A phenylalanine in a loop of the target, a DUF1934 domain-containing protein from Brevibacillus, marks one edge of a site built mostly from strands. A 67-residue minibinder lies against this site with its first and third helices. All structures and changes in binding described here are predicted, not measured.

The target sequence: MQDVLLDLHSKQRSGGQLEEVTQRYHSKAVAKPSGWFFSYHESIGDVGEVRTVLKISDAEVTILRQGSLEMKQRFQSGVSTESIYHSPFGRFRMKVHTRRMQVTKEGNRPTAVDISYQLWLNDAYVGEVDLAFQLDWR

The starting binder, which is the first lead: MERERERFRERQRERHRKILAIMLKAYRKERGDDGEDDDDPEVLEFLGKFVSDFMYVIFGRPYEDLR

Co-folded model of the target and the binder:
């Protein structure tokens, strides 16, 4: 178990414009046979605390959120994945199409993840997002 | 600089409206009573806030919260 600084750069396109948000987290990193796991906490607006786990392997990245919001996003380059987003207003089907995913490593440790994906909610297109995780192993 | 921030806020409001419409349609369908003229104002307000939280999780901080 190791402390790793995690910088998240969220970039999004709407009408040809690129919009960027940057967030920094203190994470705990654990290596397992299936990949590296990074756990951190987020305070999301007025909704409350969310525990987030970022799982990184060579072929797949998963973001799991639990707490005040519960959702799962799974990314595999060139693949569409679906999950159910459970809310007080019902269940919503989230579809993610991963256009590109790249994991950068130094030795056996990931140092960056870059993902470009498209999002649908109940079959309606919502937009495209570029995610960039930077992992600073101290 | 102010023009870029206003355009960003407008795009976020548009995205919020689109997602709200998607979720509201699904909410009405699950209740099975989609012909009613009256939407509960408290439900609409809560759903609007929920959409903002969803946008925060997916896209980062909703820009409309800055003003």
């Amino acid at each position: 178990m190791q402390d790793v600084l995690l910088d998240l750069h969220s970039k999004q396109r709407s009408g040809g414009q690129l919009e960027e948000v940057t967030q920094r987290y203190h994470s705990k990193a654990v290596a397992k046979p299936s990949g590296w796991f990074f756990s951190y906490h987020e305070s999301i607006g007025d909704v409350g605390e969310v525990r987030t786990v970022l799982k990184i392997s060579d072929a797949e990245v998963t973001i799991l959120r639990q707490g005040s919001l519960e959702m799962k996003q799974r990314f595999q380059s060139g693949v569409s994945t679906e999950s159910i987003y459970h809310s007080p207003f019902g269940r919503f089907r989230m579809k993610v199409h991963t256009r590109r995913m790249q994991v950068t490593k130094e030795g056996n440790r990931p140092t960056a993840v870059d993902i470009s994906y498209q999002l649908w909610l109940n079959d309606a297109y919502v937009g495209e997002v570029d995610l960039a995780f930077q992992l600073d192993w101290r | 600089m102010e023009r870029e921030r206003e355009r960003f806020r407008e795009r976020q409001r548009e995205r919020h409206r689109k997602i709200l419409a998607i979720m509201l349609k699904a909410y009405r369908k699950e209740r099975g009573d989609d012909g009613e003229d009256d939407d509960d104002p408290e439900v609409l307000e809560f759903l609007g806030k929920f959409v903002s939280d969803f946008m925060y999780v997916i896209f980062g901080r909703p820009y409309e919260d800055l003003r």

Do R15K and Y27F improve the binder's fit to the target? No, predicted binding is about the same, and the current lead stays. The lysine keeps the hydrogen bond to target Q12 but loses the salt bridge to target E19. The ring at binder position 27 rests on target F89, the loop phenylalanine, with or without its hydroxyl.

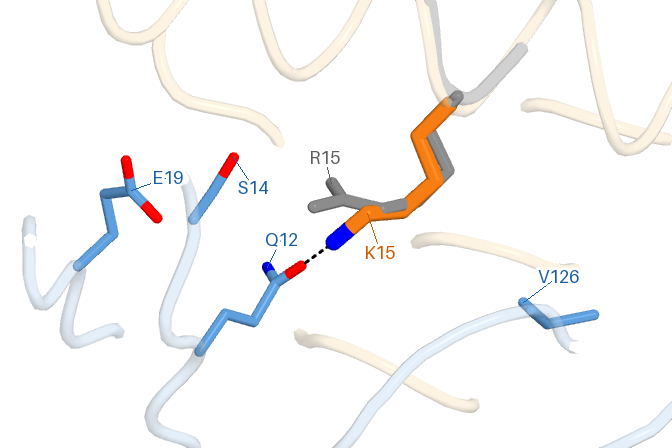
R15K beside target Q12, S14, E19 and V126, with the old side chain gray, the new one orange and target residues blue. Only one of the repeated predictions is pictured each time, with dashes for its possible hydrogen bonds; the text goes by what most predictions agree on, which may be fewer bonds.

What do I58Q and R61V do to affinity? Predicted affinity increases, and this candidate becomes the current lead. In the third helix, the isoleucine lay against target M71; the glutamine instead hydrogen-bonds to target Q73, makes a backbone hydrogen bond with Y117 and touches L119. Binder position 61, in a loop, only grazes the target either way. Either change could be responsible.

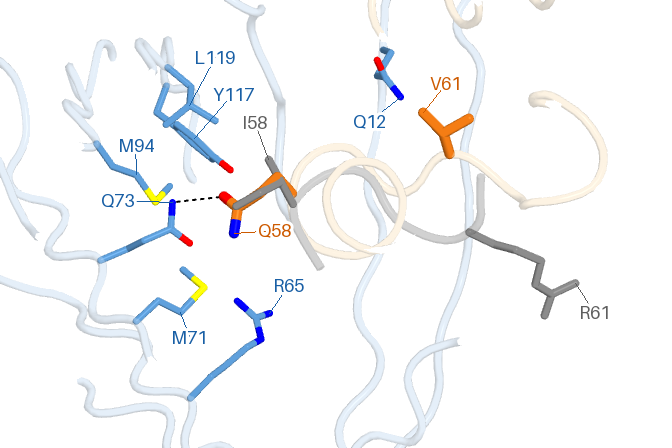
I58Q and R61V with target Q12, M71, Q73, Y117 and L119.

Do F8I, I22L and F50D leave binding intact? No, they impair predicted binding and are dropped. Binder position 8 loses touch with target S14, and position 22 with target L121 and N122. The aspartate hydrogen-bonds to target S87 but gives up the ring's contacts with V47, L69, Y85 and P88. A small charged group probably suits this largely nonpolar patch poorly, though all three changes shed packing.

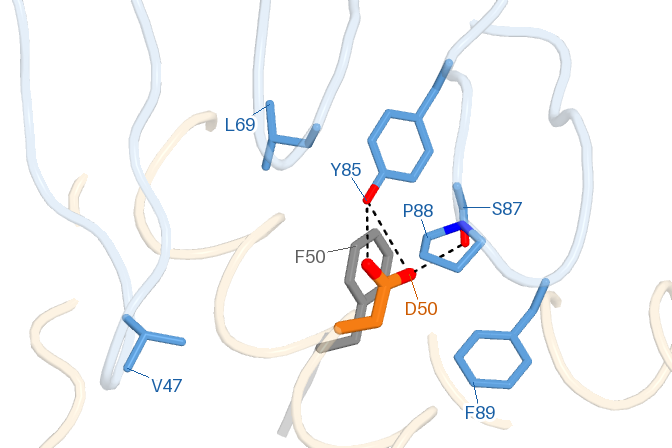
F50D among target V47, L69, Y85, S87, P88 and F89.

Do F8Y and Y56V make the binder less effective? No, it is predicted to be about equally effective, so the current lead stands. The tyrosine at binder position 8 trades contact with target S14 for a hydrogen bond to Q12, while the valine loses the old hydrogen bond to target Q23. A gain could be masking a loss.

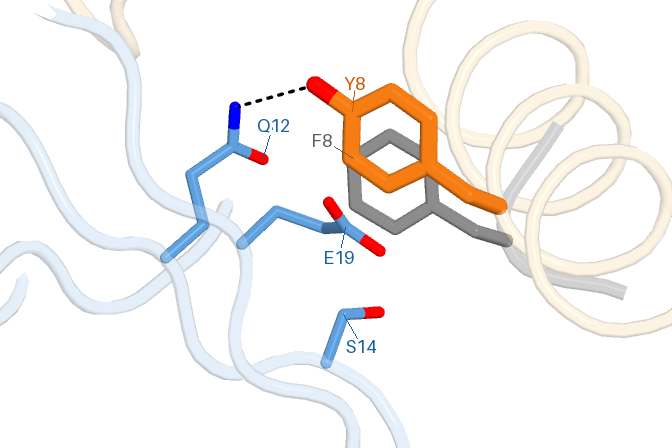
F8Y near target Q12, S14 and E19.

Does Y56V alone improve the fit? No, modelled binding is essentially unchanged, and the tyrosine stays. The valine makes no lasting contact, while binder F54, V57 and Y63 pick up target M71, L69 and I44, respectively. Either the bond to target Q23 is worth little or these neighbours compensate.

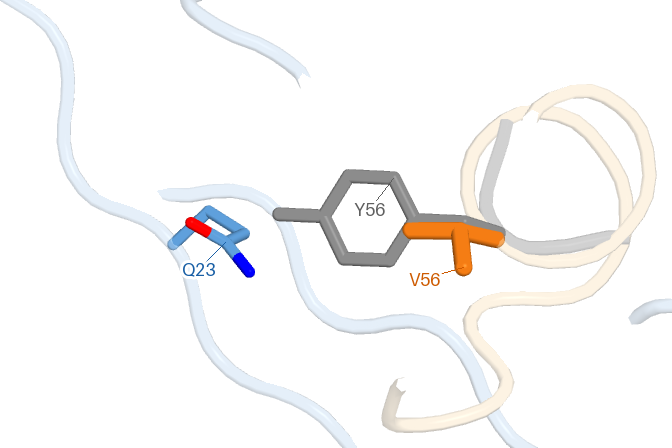
Y56V opposite target Q23.

How does F8Y alone affect affinity? It has no discernible predicted effect and is set aside. Both rings lie against target S14 and E19, and this time the bond to target Q12 does not appear. Neither half of the earlier pair matters much alone.

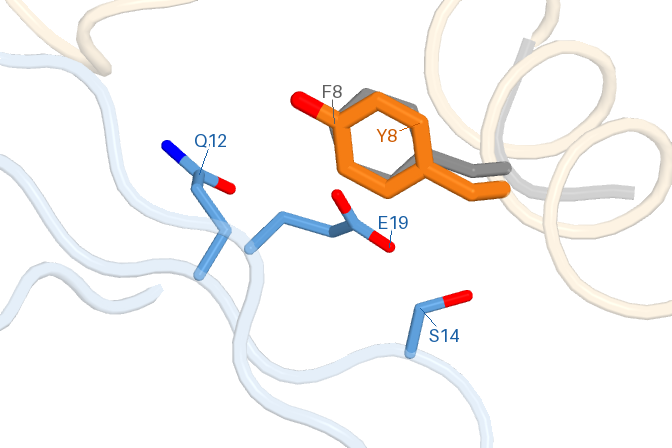
F8Y alongside target Q12, S14 and E19.

Is binding preserved with F8Q, R15T and Q58R? No, predicted binding is far worse, and the candidate is discarded. No reliable bound arrangement emerges, so the new contacts are unknown. The changes remove a ring from beside target S14 and E19, an arginine bonded to target Q12 and the V126 backbone, and a glutamine bonded to target Q73. Disturbing both helices at once may be too much.

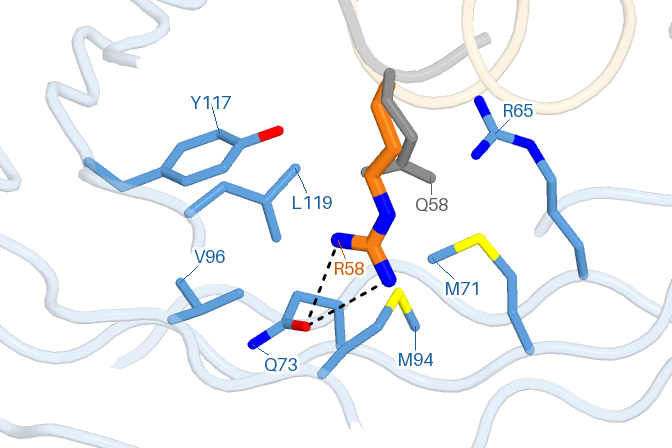
Q58R with target R65, M71, Q73, Y117 and L119.

Does V61N reduce the binder's effectiveness? Yes, it is predicted to be less effective, so the valine stays. The valine only brushes target Q12, and the asparagine only brushes target V21 and Q23. These faint contacts do not explain the loss; an effect on the binder's loop is possible.

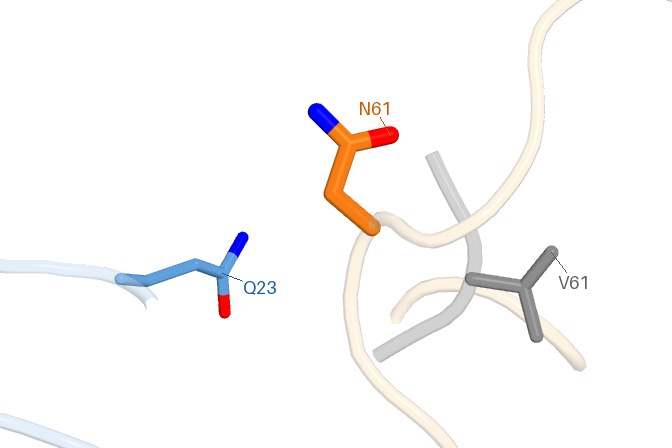
V61N near target Q23, with the old binder laid onto the new pose.

Do E30D, F54L and Q58E make a better interface? No, predicted binding worsens, and none is kept. The shorter aspartate loses the salt bridge to target R91. The leucine leaves target Y85 and L119 for M94, while the glutamate still hydrogen-bonds to target Q73 and Y117. Binder R15 and K18 also lose hydrogen bonds, so the cost cannot be pinned on one change.

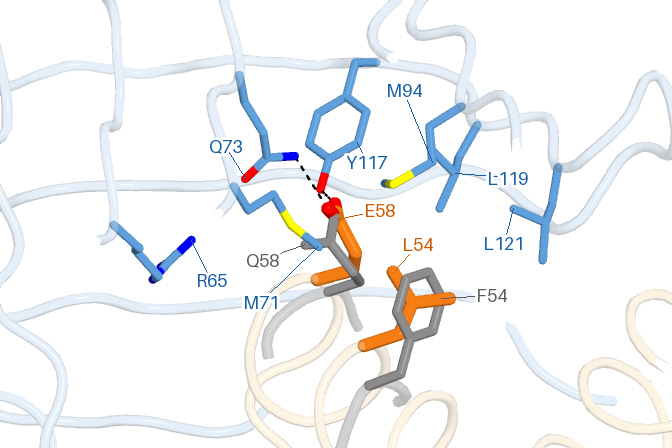
Q58E and F54L among target M71, Q73, M94, Y117 and L119.

What is the effect of R5V on affinity? None is discernible in the prediction, and the current lead stays. The valine gives up a salt bridge to target E19 and makes no lasting contact. That ion pair, near the start of the first helix, seems dispensable, perhaps because water competes for both charges.

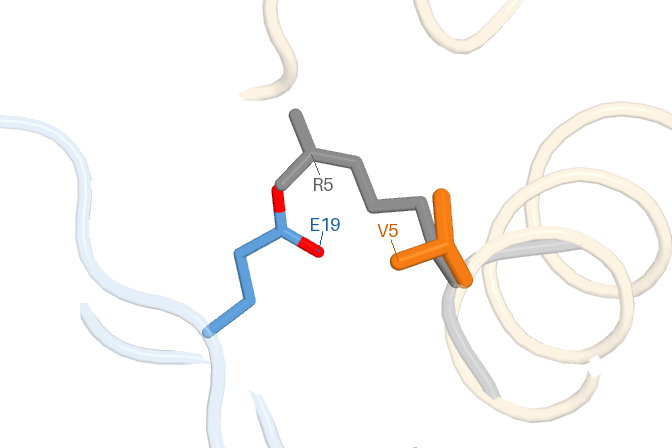
R5V across from target E19.

Does Q58V leave binding intact? Yes, and it improves predicted binding, giving a new lead. The hydrogen bonds with target Q73 and Y117 give way to packing against M71, and binder F54, Y56 and V57 regain target M71, I44 and L69, respectively. A compact nonpolar side chain may seat this helix better. The original isoleucine also touched target M71, however, so that contact is not the whole explanation.

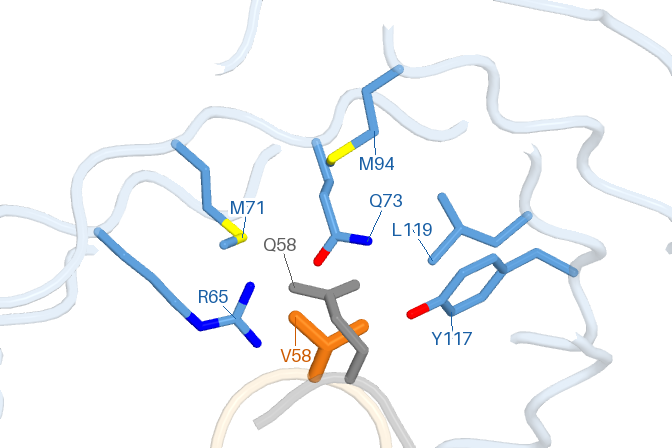
Q58V with target M71, Q73, Y117 and L119.

Is the binder less effective with F8Y, Y27F and F50H? No, it is predicted to be more effective, and all three are carried forward. Binder Y8 adds contact with target Q12 and a backbone hydrogen bond with S14, while binder F27 stays on target F89. The histidine keeps a ring against target L69, S87, P88 and F89 and hydrogen-bonds to Y85. Since the other two changes appeared in neutral candidates, F50H is a plausible source of the gain, though it is not isolated.

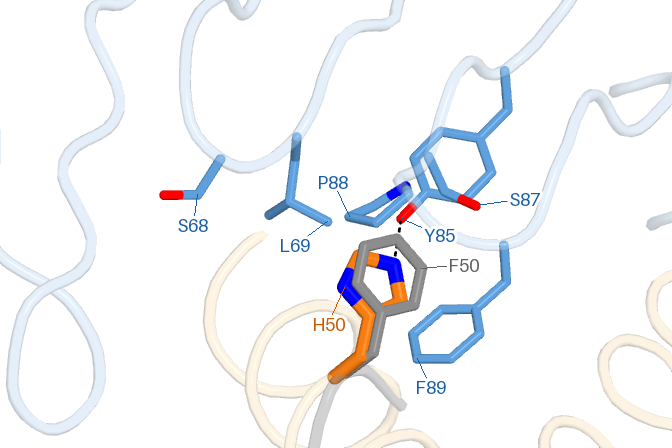
F50H among target L69, Y85, S87, P88 and F89.

Does E4D improve complementarity? No, computed binding is about the same, and the glutamate stays. The shorter acid still touches target Q17 but lacks the backbone hydrogen bond with target S14, which apparently contributes little.

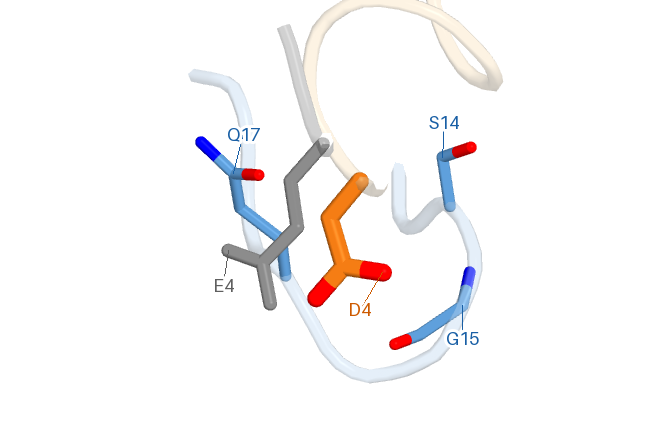
E4D beside target S14, G15 and Q17.

How does affinity respond to R11L and F59L? Predicted affinity decreases, and both are dropped. Binder R11 touched target S14 and hydrogen-bonded to the R13 backbone, a bond a leucine side chain cannot make. At binder position 59, the ring spanned target L119, V126, G127 and V129; the leucine keeps only V129 and loses a backbone hydrogen bond with Q12. Either loss could matter.

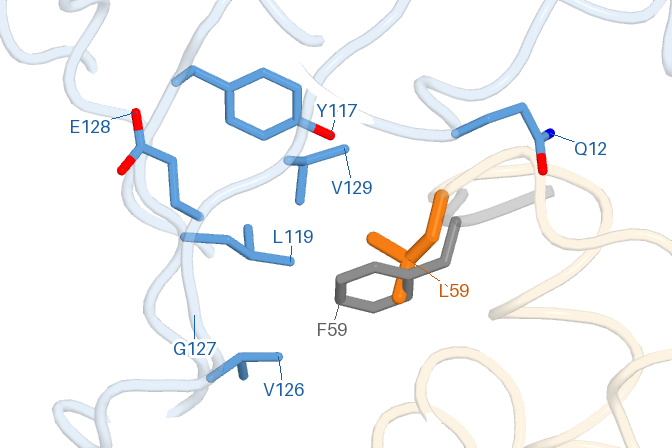
F59L with target Q12, L119, V126, G127 and V129.

Is binding preserved with L20Y, A26Q and F46A? Yes, predicted binding improves, and this candidate becomes the current lead. Binder position 20 has no lasting target contact before or after, and position 46 still touches target F89 as alanine. The glutamine keeps the contact with target F92 and adds hydrogen bonds to N122 and the R91 backbone. Its longer, polar side chain plausibly suits this edge of the site, but the three changes share the credit.

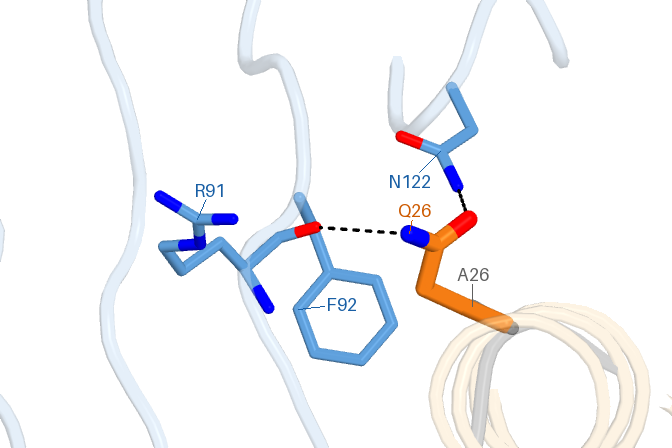
A26Q beside target R91, F92 and N122.

Do V58Q and F59L make the binder less effective? No, it is about equally effective in the model, so the current lead stands. The glutamine regains its bonds with target Q73 and Y117, this time keeping contact with M71. The leucine loses target V129 but retains L119, V126 and G127. Gains and losses may offset each other.

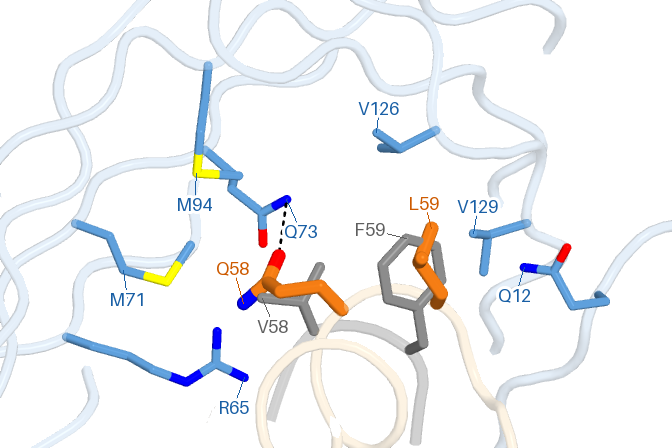
V58Q and F59L with target Q12, M71, Q73, V126 and V129.

Do Y56V, V57Q and F59L improve the fit? No, predicted binding is about the same, and they are set aside. Binder Q57 takes over the hydrogen bonds that binder Y56 made to target Q23 and E42, leaving target R65 and L69. The new valine touches target V21, and the leucine keeps only the backbone bond with target Q12. This tolerance hints that R11L contributed to the earlier decline.

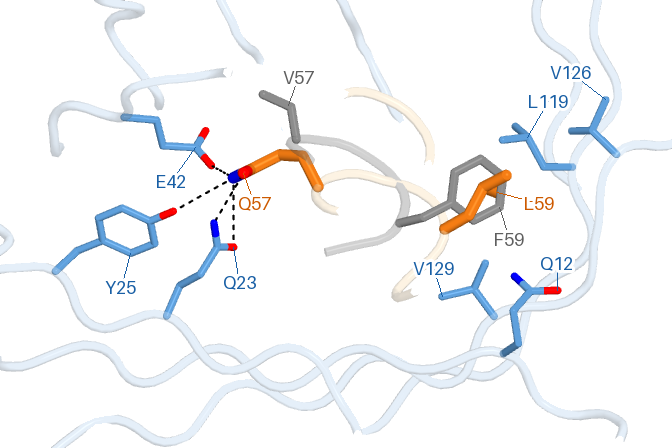
V57Q and F59L with target Q12, Q23, E42, L119 and V126.

What do E4A, K18Y and A46R do to affinity? They have no discernible predicted effect and are not kept. The alanine still touches target Q17, and the arginine still touches target F89. The tyrosine preserves the lysine's hydrogen bond to the target Y125 backbone and adds contact with V126. All three positions seem accommodating.

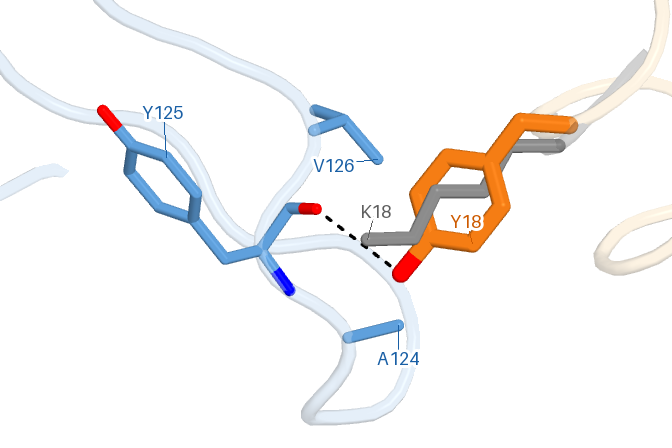
K18Y next to target A124, Y125 and V126.

Do E42A, V57Q and F59L leave binding intact? Yes, predicted binding is essentially untouched, and the current lead stays. Binder position 42 makes no lasting target contact in either form. Binder Q57 again bonds to target Q23 and E42, while binder L59 again loses the ring's packing. The new polar contacts may compensate for that loss.

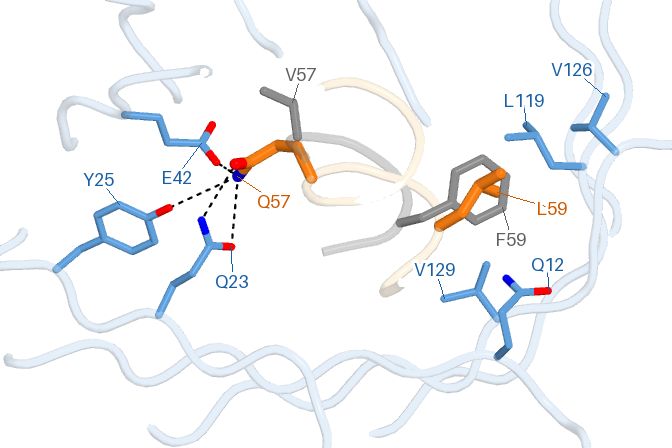
V57Q and F59L beside target Q12, Q23, E42, V126 and V129.

The best design overall is the candidate that adds L20Y, A26Q and F46A, and it also carries F8Y, Y27F, F50H, I58V and R61V. Its modelled interface is confident, and it is predicted to bind far better than the start.

Its sequence: MERERERYRERQRERHRKIYAIMLKQFRKERGDDGEDDDDPEVLEALGKHVSDFMYVVFGVPYEDLR

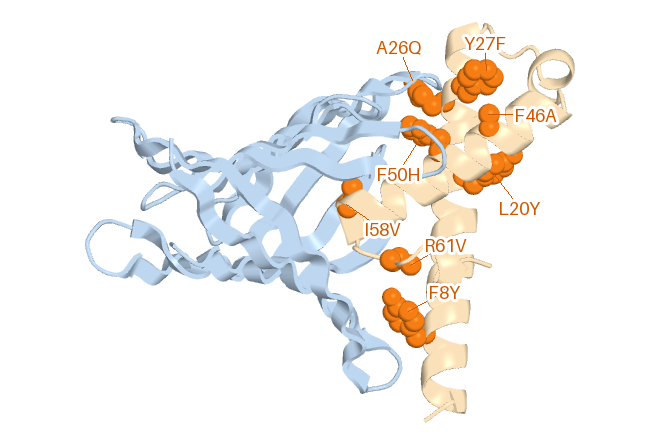
The whole final complex, with the target pale blue, the binder pale orange and side chains that differ from the start as orange spheres.

What does this target want from a binder? The predictions favor a nonpolar centre with hydrogen bonds around it. Binder I19, I22, M23 and F54 cover target V126, L121, F92 and Y85, while binder F27 and L47 meet target F89. Binder position 50 does well with a ring, particularly histidine bonded to target Y85. Valine is favored at binder position 58, against target M71, and over asparagine at loop position 61.

At the edges, the predictions favor binder Q26 reaching target R91 and N122, E30 beside target R91, and hydrogen-bond donors at binder positions 11, 15 and 18. Binder positions 4, 5, 46 and 56 look flexible. Binder F59 packs broadly, yet leucine is tolerated in several combinations.

The predictions argue against V61N and, less certainly because they come with other changes, against aspartate at 50, shortening E30 or F54, and leucine at 11. Above all, they disfavor combining F8Q, R15T and Q58R.